# Editing an antibody Fv against an MD-2-related lipid-recognition protein

Target sequence: MSIYYWLIIVTLATPTWSEHTRVKSIECHSFDPENIHIRSCILKPVGRGVKDVYVVIKLPKEPVTNATVRLELKHRGYDKPVLYSFTVDACRFMSASNRNILANAFYKFLKFDVYTNLNHSCPFTGELIIDHLRFDKNFNFPVRMSLGNYKLMSYWYTYNVLRITIQLNFEITA

Starting Fv: VH: DVQLQESGPSLVKPSQTLSLTCSVTGDSITFEYWSWIRKFPGNRLEYMGFVDFDGGAYYNPSLKSRISITRDTSKNQYYLDLNSVTTEDTATYYCANLLIDYWGQGTLVTVSA VL: DIVLTQSPATLSVTPGNSVSLSCRASQSVYDNLHWYQQKSHESPRLLIKYASILESGIPSRFSGSGSGTDFTLSINSVETEDFGMYFCQQTDSDPLTFGGGTKLEIK

Backbone model:
């Protein structure tokens, strides 16, 4: 009998007030739909409190050798301040041993090396793929957040031009 | 309200190990990044390393052979061990949560024969 | 390692006047640059995060600007409580590094 089985039984059998991350929706947008096409951007329910993210974005024919990602974490709502932010050179991030700390926390937290083809440095070709990235009750969010509704905005640039936004909407509940 | 407090010796002899404790109250150390920073005479700050939310440790390469940062989640504490100290390790040592705004009060450690 | 060069090393100002402190990075850190204040016998205090975002509880006379390699901390109408050391710090690349500091002192 595995430790996971016992943890599941205890969770189901006891009324607890613990913080949970509930992913609510995902939104993708291309600013260059002729060359960068969003083929899939879906949040699929796969079990009680468990959802999988699928994103497939067709990249231009030419290999991508210059990419920058800006990420912002905010409360949902009008005119809310940025809580956490970072901007990284995606090529350098993937090849360097000295990564941005917050970016690395989110990379590890989301298990991007397992669930995406963003697991190597530039160049990137073909498609950007996120395949069944799972959100379940075992997530330990890498930063402390109060209860409420949030959005995680990512802005994807190639050659210093904004190409794609991916927005993940989620709630921190008791 | 999160509070961090350094504790440990104020005087250490050369070649010994400097061992410090950071006690965290008001939040669990199982979240975020928990770091050690030191301030030398002359106001130079040096980032020493951190322990992350899953217990992994990361060190400044200049210290990598001498430094260990660990944690004990049951005590809500994390620790600095700096081996083989010299007088150049004399500094005020801070624990801090570098992703946001919490710093300990700092503890002066003098390395002297 | 990313070197952060702060200038001037010392800045003397009469209270009521405004000042600007400079931080220059040896390579782009994007907006992963933060400003701290440290008064005598106190711990550092975060003022500005991510180049331009004012930390909660910090007076609005403080502001930050810049991106890439050139950053500025501005203090509009310096007050007597503002004297002390100011440090920039980058979180773009490990190891994290600090600038050498600017001492803000009464003229």
């Amino acid at each position: 009998m595995s430790i996971y089985y016992w943890l599941i039984i205890v969770t189901l059998a006891t009324p607890t007030w613990s913080e949970h991350t509930r992913v609510k929706s995902i939104e993708c947008h291309s600013f260059d739909p002729e060359n960068i096409h969003i083929r899939s951007c879906i949040l699929k329910p796969v079990g009680r409190g468990v959802k999988d993210v699928y994103v497939v974005i067709k990249l231009p024919k030419e290999p991508v050798t210059n990419a920058t990602v800006r990420l912002e974490l905010k409360h949902r709502g009008y005119d809310k301040p940025v809580l956490y932010s970072f901007t990284v050179d995606a090529c350098r991030f993937m090849s360097a041993s000295n990564r941005n700390i917050l970016a690395n926390a989110f990379y590890k937290f989301l298990k991007f090396d397992v669930y995406t083809n963003l697991n190597h440095s530039c160049p990137f070709t073909g498609e950007l793929i996120i395949d069944h990235l799972r959100f379940d009750k075992n997530f330990n969010f890498p930063v402390r957040m109060s209860l409420g509704n949030y959005k995680l905005m990512s802005y994807w640039y190639t050659y210093n031009v904004l190409r794609i936004t991916i927005q993940l909407n989620f709630e921190i509940t008791a | 309200d999160v509070q961090l407090q350094e504790s440990g010796p104020s005087l250490v002899k050369p070649s010994q190990t400097l061992s410090l404790t950071c006690s965290v109250t008001g939040d669990s150390i199982t979240f975020e990044y928990w770091s050690w920073i030191r301030k030398f005479p002359g106001n130079r700050l040096e980032y020493m390393g951190f322990v992350d939310f899953d217990g992994g440790a990361y060190y400044n390469p200049s210290l990598k052979s001498r430094i260990s940062i660990t944690r004990d989640t049951s005590k809500n504490q994390y620790y600095l061990d700096l081996n083989s100290v010299t007088t150049e390790d004399t500094a005020t040592y801070y624990c801090a949560n570098l992703l946001i705004d919490y710093w300990g009060q700092g503890t002066l450690v003098t390395v002297s024969a | 390692d990313i070197v952060l060069t702060q200038s001037p090393a010392t800045l003397s100002v009469t209270p009521g006047n405004s000042v600007s402190l400079s931080c220059r990075a040896s390579q782009s850190v994007y907006d992963n640059l933060h400003w701290y204040q440290q008064k005598s016998h106190e711990s550092p205090r975060l003022l500005i995060k991510y180049a331009s975002i004012l930390e909660s509880g910090i007076p609005s006379r403080f502001s930050g600007s810049g991106s890439g390699t050139d950053f500025t901390l501005s203090i509009n109408s310096v007050e007597t409580e503002d004297f002390g050391m100011y440090f920039c710090q980058q979180t773009d690349s490990d190891p994290l590094t600090f600038g050498g500091g600017t001492k803000l002192e009464i003229k």

The target is an MD-2-related lipid-recognition domain-containing protein from the repleta group of fruit flies. The site includes its strand residues Arg70 and Leu83 to Thr87, a loop from Ser97 to Asn100, and helical Ile101, Leu102 and Ala105. Other loops contribute Glu19, Pro81, Val82 and Asn140 to Met145.

Every structure here, and every gain, loss or tie, is computed rather than measured. Numbering is sequential along each chain and follows no antibody scheme. Each trial edits the incumbent, the best design so far, beginning with an Fv that cannot be placed reliably on the target.

## Trial 1

Q: What does light-chain Asp92Thr + Leu96Trp do in CDR-L3?

A: The calculation disfavors it. Removing a charge and adding a bulky ring leaves the binding mode uncertain, so contacts cannot explain the loss.

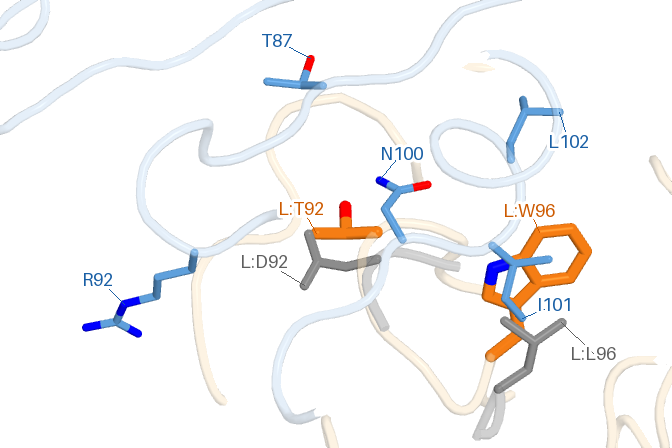
Light-chain Asp92Thr + Leu96Trp near target Arg92, Asn100 and Ile101, with old side chains gray, new ones orange and target residues blue. In every panel, a dashed line is a polar contact in that particular model; the text follows the consensus of the predictions, so the two can differ.

## Trial 2

Q: How does heavy-chain Phe53Tyr + light-chain Ile53Glu, in CDR-H2 and CDR-L2, fare?

A: The pair is predicted to bind worse. Both positions become more polar, but there is no trustworthy complex to interpret.

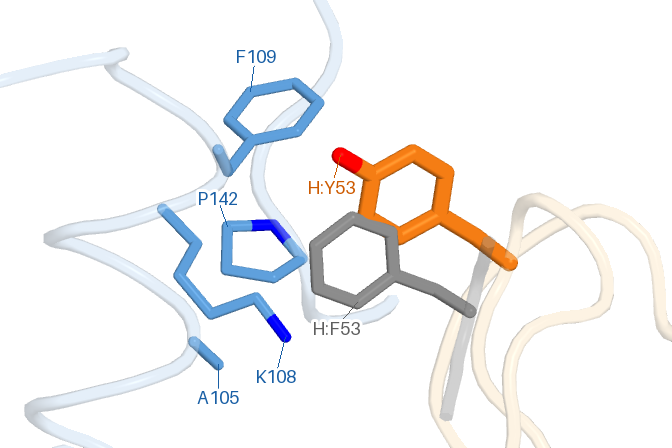
Heavy-chain Phe53Tyr with target Ala105, Lys108, Phe109 and Pro142.

## Trial 3

Q: What follows from reversing a CDR-H2 charge with heavy-chain Asp52Arg?

A: The design underperforms in silico. Its placement stays unresolved, as does the reason.

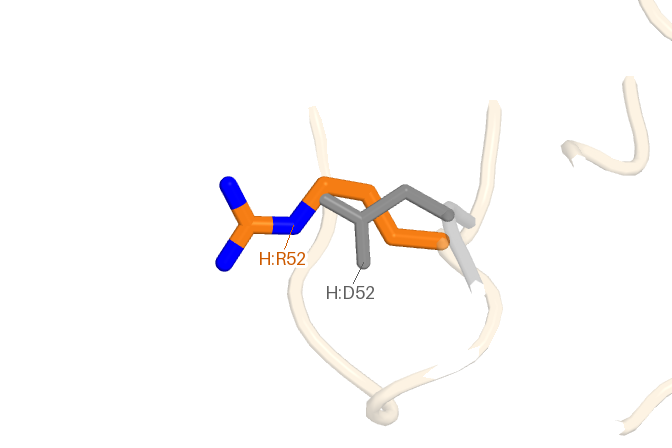
Heavy-chain Asp52Arg, with the old binder overlaid on the new pose.

## Trial 4

Q: How is light-chain Ser93Pro received in CDR-L3?

A: It is predicted to be harmful. Proline restricts the backbone and removes an amide hydrogen, though without a dependable pose that explanation is a guess.

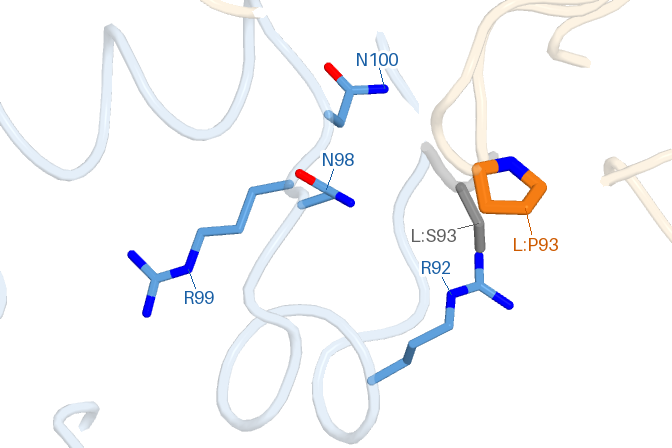
Light-chain Ser93Pro beside target Arg92, Asn98, Arg99 and Asn100.

## Trial 5

Q: What happens with heavy-chain Tyr33Arg + Phe50Leu, in CDR-H1 and at the edge of CDR-H2?

A: The pair comes out behind in the prediction. Two aromatic rings go at once and the docking remains doubtful, so neither edit can be blamed individually.

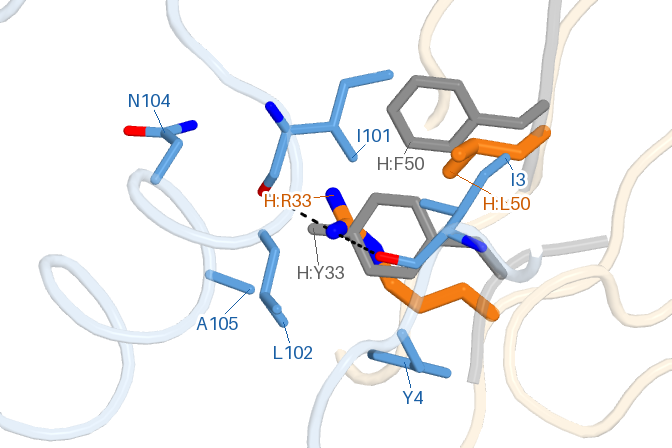
Heavy-chain Tyr33Arg + Phe50Leu near target Ile101, Leu102, Asn104 and Ala105.

## Trial 6

Q: How does heavy-chain Ile100Thr + light-chain Tyr30Arg, in CDR-H3 and CDR-L1, compare with the incumbent?

A: It is disfavored by the calculation, and the starting Fv stays. These more polar side chains yield no reliable contacts to examine.

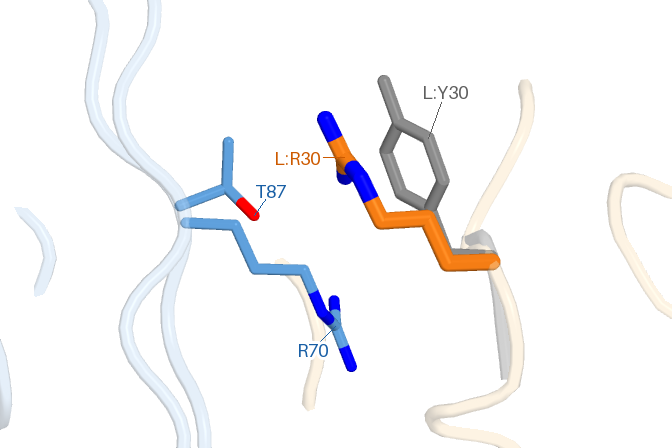
Light-chain Tyr30Arg near target Arg70 and Thr87, with the old binder overlaid on the new pose.

## Trial 7

Q: What does removing a methyl group from CDR-L3 with light-chain Thr91Ser do?

A: The edit is predicted to be helpful and is kept. The Fv now adopts a credible pose, with the backbone of light-chain Ser91 hydrogen-bonded to target Asn100. Since the bond uses the backbone, losing threonine's branch may help indirectly, by letting the loop settle.

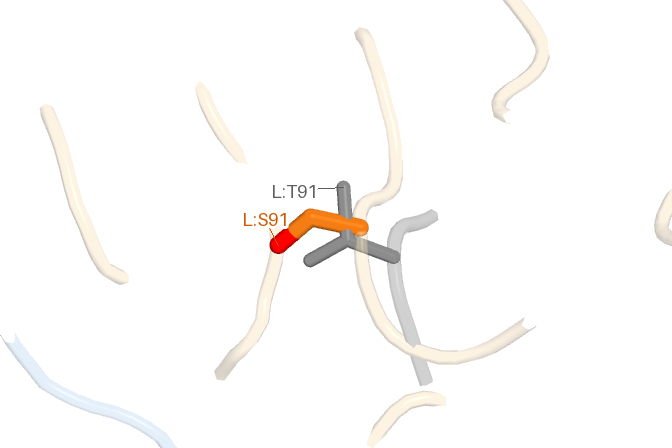
Light-chain Thr91Ser, with no target residue close enough to draw.

## Trial 8

Q: What is the effect of heavy-chain Phe31Arg in CDR-H1?

A: This design outperforms the incumbent in silico and replaces it. The phenylalanine rested against target Asn140, whereas the arginine forms a salt bridge with target Glu19 and a hydrogen bond to the backbone of target Met145. A long, positive hydrogen-bond donor appears to suit these partners. Elsewhere, light-chain Ser93 gains contact with target Asn98.

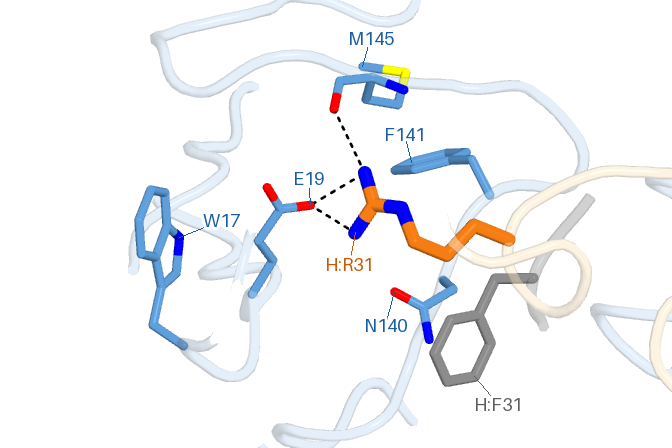
Heavy-chain Phe31Arg among target Trp17, Glu19, Asn140 and Met145.

## Trial 9

Q: Where does light-chain Asp94Ser, in CDR-L3, leave the design?

A: It is predicted to be harmless but about level with the incumbent, and is not kept. Both residues touch target Asn98 and Ile101 and pair backbone to backbone with target Arg99. Serine adds hydrogen bonds to the target backbone at Asn98 and Arg99, while heavy-chain Ser28 and Arg31 meet target Trp17. These extra contacts bring no clear computed benefit.

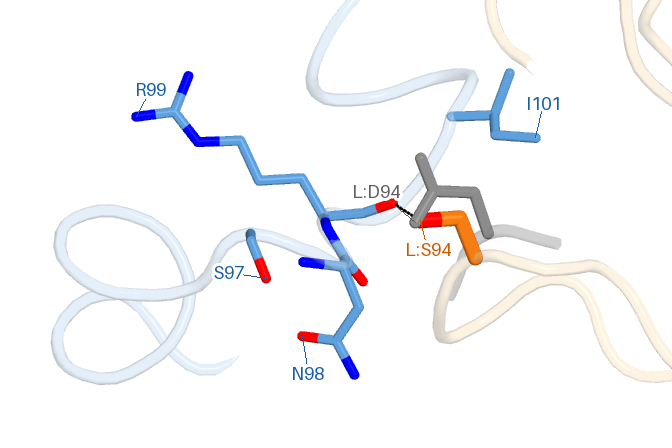
Light-chain Asp94Ser beside target Ser97, Asn98, Arg99 and Ile101.

## Trial 10

Q: How does light-chain Ile53Val + Ser91Asp, in CDR-L2 and CDR-L3, perform?

A: It comes out far ahead in the prediction, and both edits are carried forward. Light-chain Ile53 leaned on target Val82, while the shorter valine only grazes target Pro81 and Val82. Light-chain Asp91 keeps the backbone bond to target Asn100.

Those local changes explain little, so the gain may reflect a shift in how the Fv sits. Heavy-chain Glu32 now contacts target Val143, and heavy-chain Tyr33 makes a backbone-to-backbone hydrogen bond with target Pro142. Light-chain Asn32 moves its hydrogen bond from the target backbone at Thr87 to Ser85, and light-chain Asp92 loses its salt bridge with target Arg92. This trial cannot divide the credit between the edits.

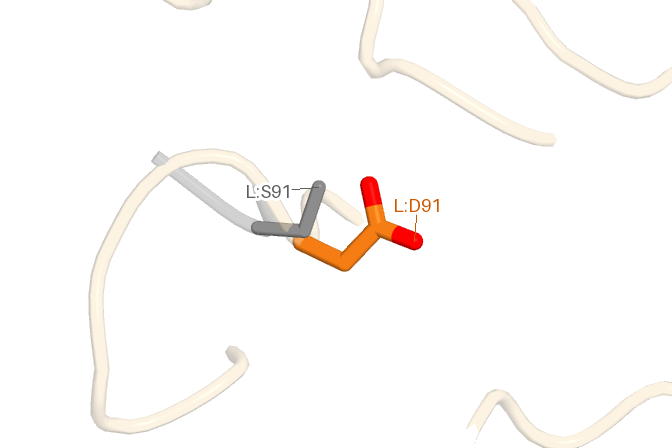
Light-chain Ser91Asp, with no target residue close enough to draw.

## Trial 11

Q: What comes of heavy-chain Leu99Arg + light-chain Asn32Met, in CDR-H3 and CDR-L1?

A: The pair is predicted to bind far worse and is dropped. Heavy-chain Leu99 lay against target Tyr84 and Leu102, and light-chain Asn32 bonded to the backbone of target Ser85. Now the Fv has no reliable placement. Putting a charge on a hydrophobic patch could be responsible, as could losing the hydrogen-bonding amide.

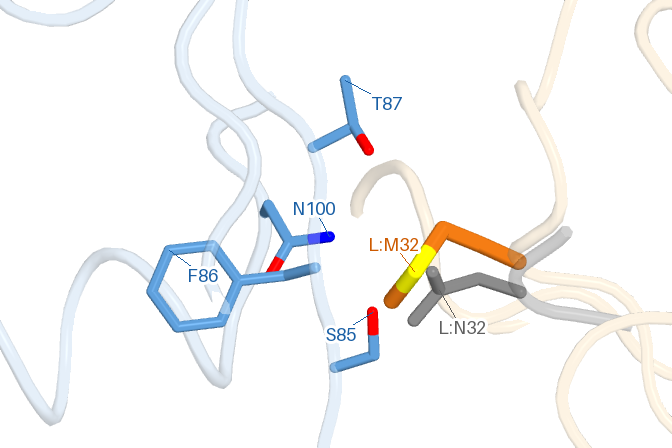
Light-chain Asn32Met near target Ser85, Phe86, Thr87 and Asn100.

## Trial 12

Q: What happens when light-chain Asp92Asn + Asp94Ser removes two charges from CDR-L3?

A: The calculation favors the pair, making this the incumbent. Light-chain Asn92 retains a backbone bond to target Asn100. Light-chain Ser94 hydrogen-bonds to the target backbone at Asn98 and Arg99, but gives up aspartate's side-chain bond to target Asn98 and its packing against target Asn98 and Ile101.

The contacts offer no obvious reason for the gain. Asp94Ser alone was neutral, which hints at Asp92Asn or the combination, although that test used an earlier incumbent.

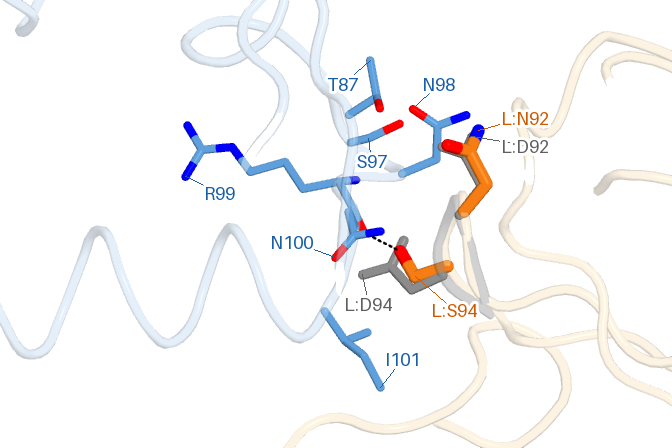
Light-chain Asp92Asn + Asp94Ser with target Thr87 and Ser97 to Ile101.

## Trial 13

Q: How does light-chain Tyr30Phe + Asp91Ser, in CDR-L1 and CDR-L3, fare?

A: It underperforms in silico by a wide margin and is discarded. The ring still touches target Thr87, and the serine backbone still bonds to target Asn100. Farther away, heavy-chain Glu32 loses target Val143, and heavy-chain Tyr33 loses its packing and backbone bond with target Pro142. A new salt bridge from heavy-chain Asp52 to target Lys108 and contact between light-chain Ser94 and target Asn98 apparently do not compensate.

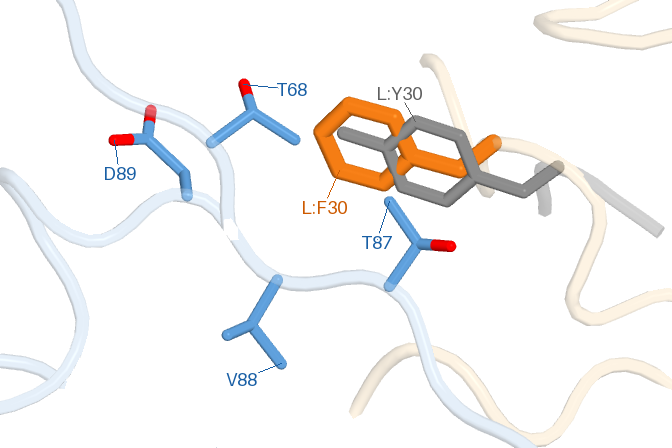
Light-chain Tyr30Phe near target Thr68, Thr87, Val88 and Asp89.

## Trial 14

Q: What does heavy-chain Thr30Ala + light-chain Tyr30Phe do in CDR-H1 and CDR-L1?

A: It is predicted to be harmful, so the incumbent stands. Heavy-chain position 30 has no persistent target contact either way, and the light-chain ring stays on target Thr87. The same heavy-chain contacts with target Pro142 and Val143 disappear, while heavy-chain Asp52 pairs with target Lys108 and heavy-chain Arg31 touches target Trp17.

The shared Tyr30Phe edit may cause these repeated losses. The steeper fall in trial 13 suggests that light-chain Asp91 also matters, though neither change was tested alone.

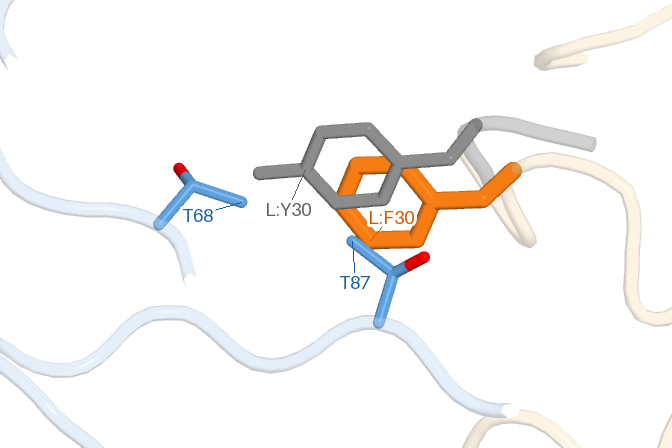
Light-chain Tyr30Phe beside target Thr68 and Thr87.

## The resulting design

The best design comes from trial 12: VH: DVQLQESGPSLVKPSQTLSLTCSVTGDSITREYWSWIRKFPGNRLEYMGFVDFDGGAYYNPSLKSRISITRDTSKNQYYLDLNSVTTEDTATYYCANLLIDYWGQGTLVTVSA VL: DIVLTQSPATLSVTPGNSVSLSCRASQSVYDNLHWYQQKSHESPRLLIKYASVLESGIPSRFSGSGSGTDFTLSINSVETEDFGMYFCQQDNSSPLTFGGGTKLEIK

It carries heavy-chain Phe31Arg and light-chain Ile53Val + Thr91Asp + Asp92Asn + Asp94Ser. It is predicted to bind far better than the start, with a confidently modelled interface.

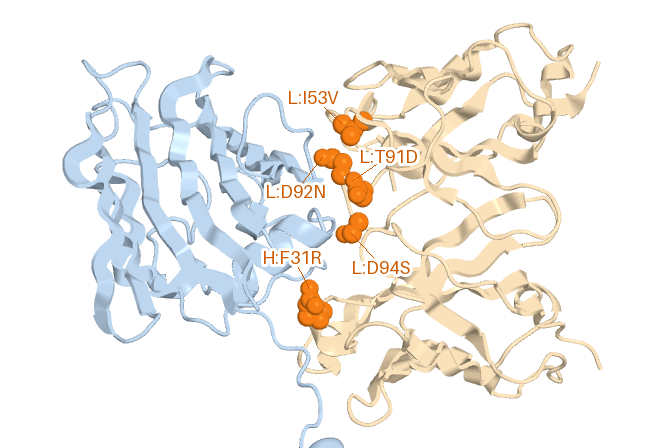
The final complex, with the target pale blue, the binder pale orange and side chains that differ from the start as orange spheres.

## What this target wants

The predictions favor a hydrophobic center. Heavy-chain Phe50, Leu98 and Leu99 and light-chain Leu96 gather around target Ile101. Aromatic heavy-chain Tyr33 and Phe53 cover target Asn140 to Pro142, while light-chain Tyr50 and Tyr30 lie along target Val82 to Thr87.

Around this center, they favor matched charges and hydrogen bonds. Heavy-chain Arg31 opposite target Glu19 has the support of a single edit. The model also pairs heavy-chain Asp27 with target Arg144 and light-chain Asp31 with target Arg70, both untested. Light-chain Asn32 supplies an amide for the backbone of target Ser85. Small polar light-chain Asp91, Asn92 and Ser94 hold target Asn98 to Asn100, largely through their backbones.

The calculations discourage proline at light-chain 93 and arginine at heavy-chain 52, at least in the starting Fv. Paired edits also argue against a positive charge at heavy-chain 99, methionine at light-chain 32, replacing light-chain Tyr30 or Asp91, and stripping the rings from heavy-chain 33 and 50. The favored designs preserve the heavy-chain contacts with target Pro142 and Val143, which even light-chain edits can disturb.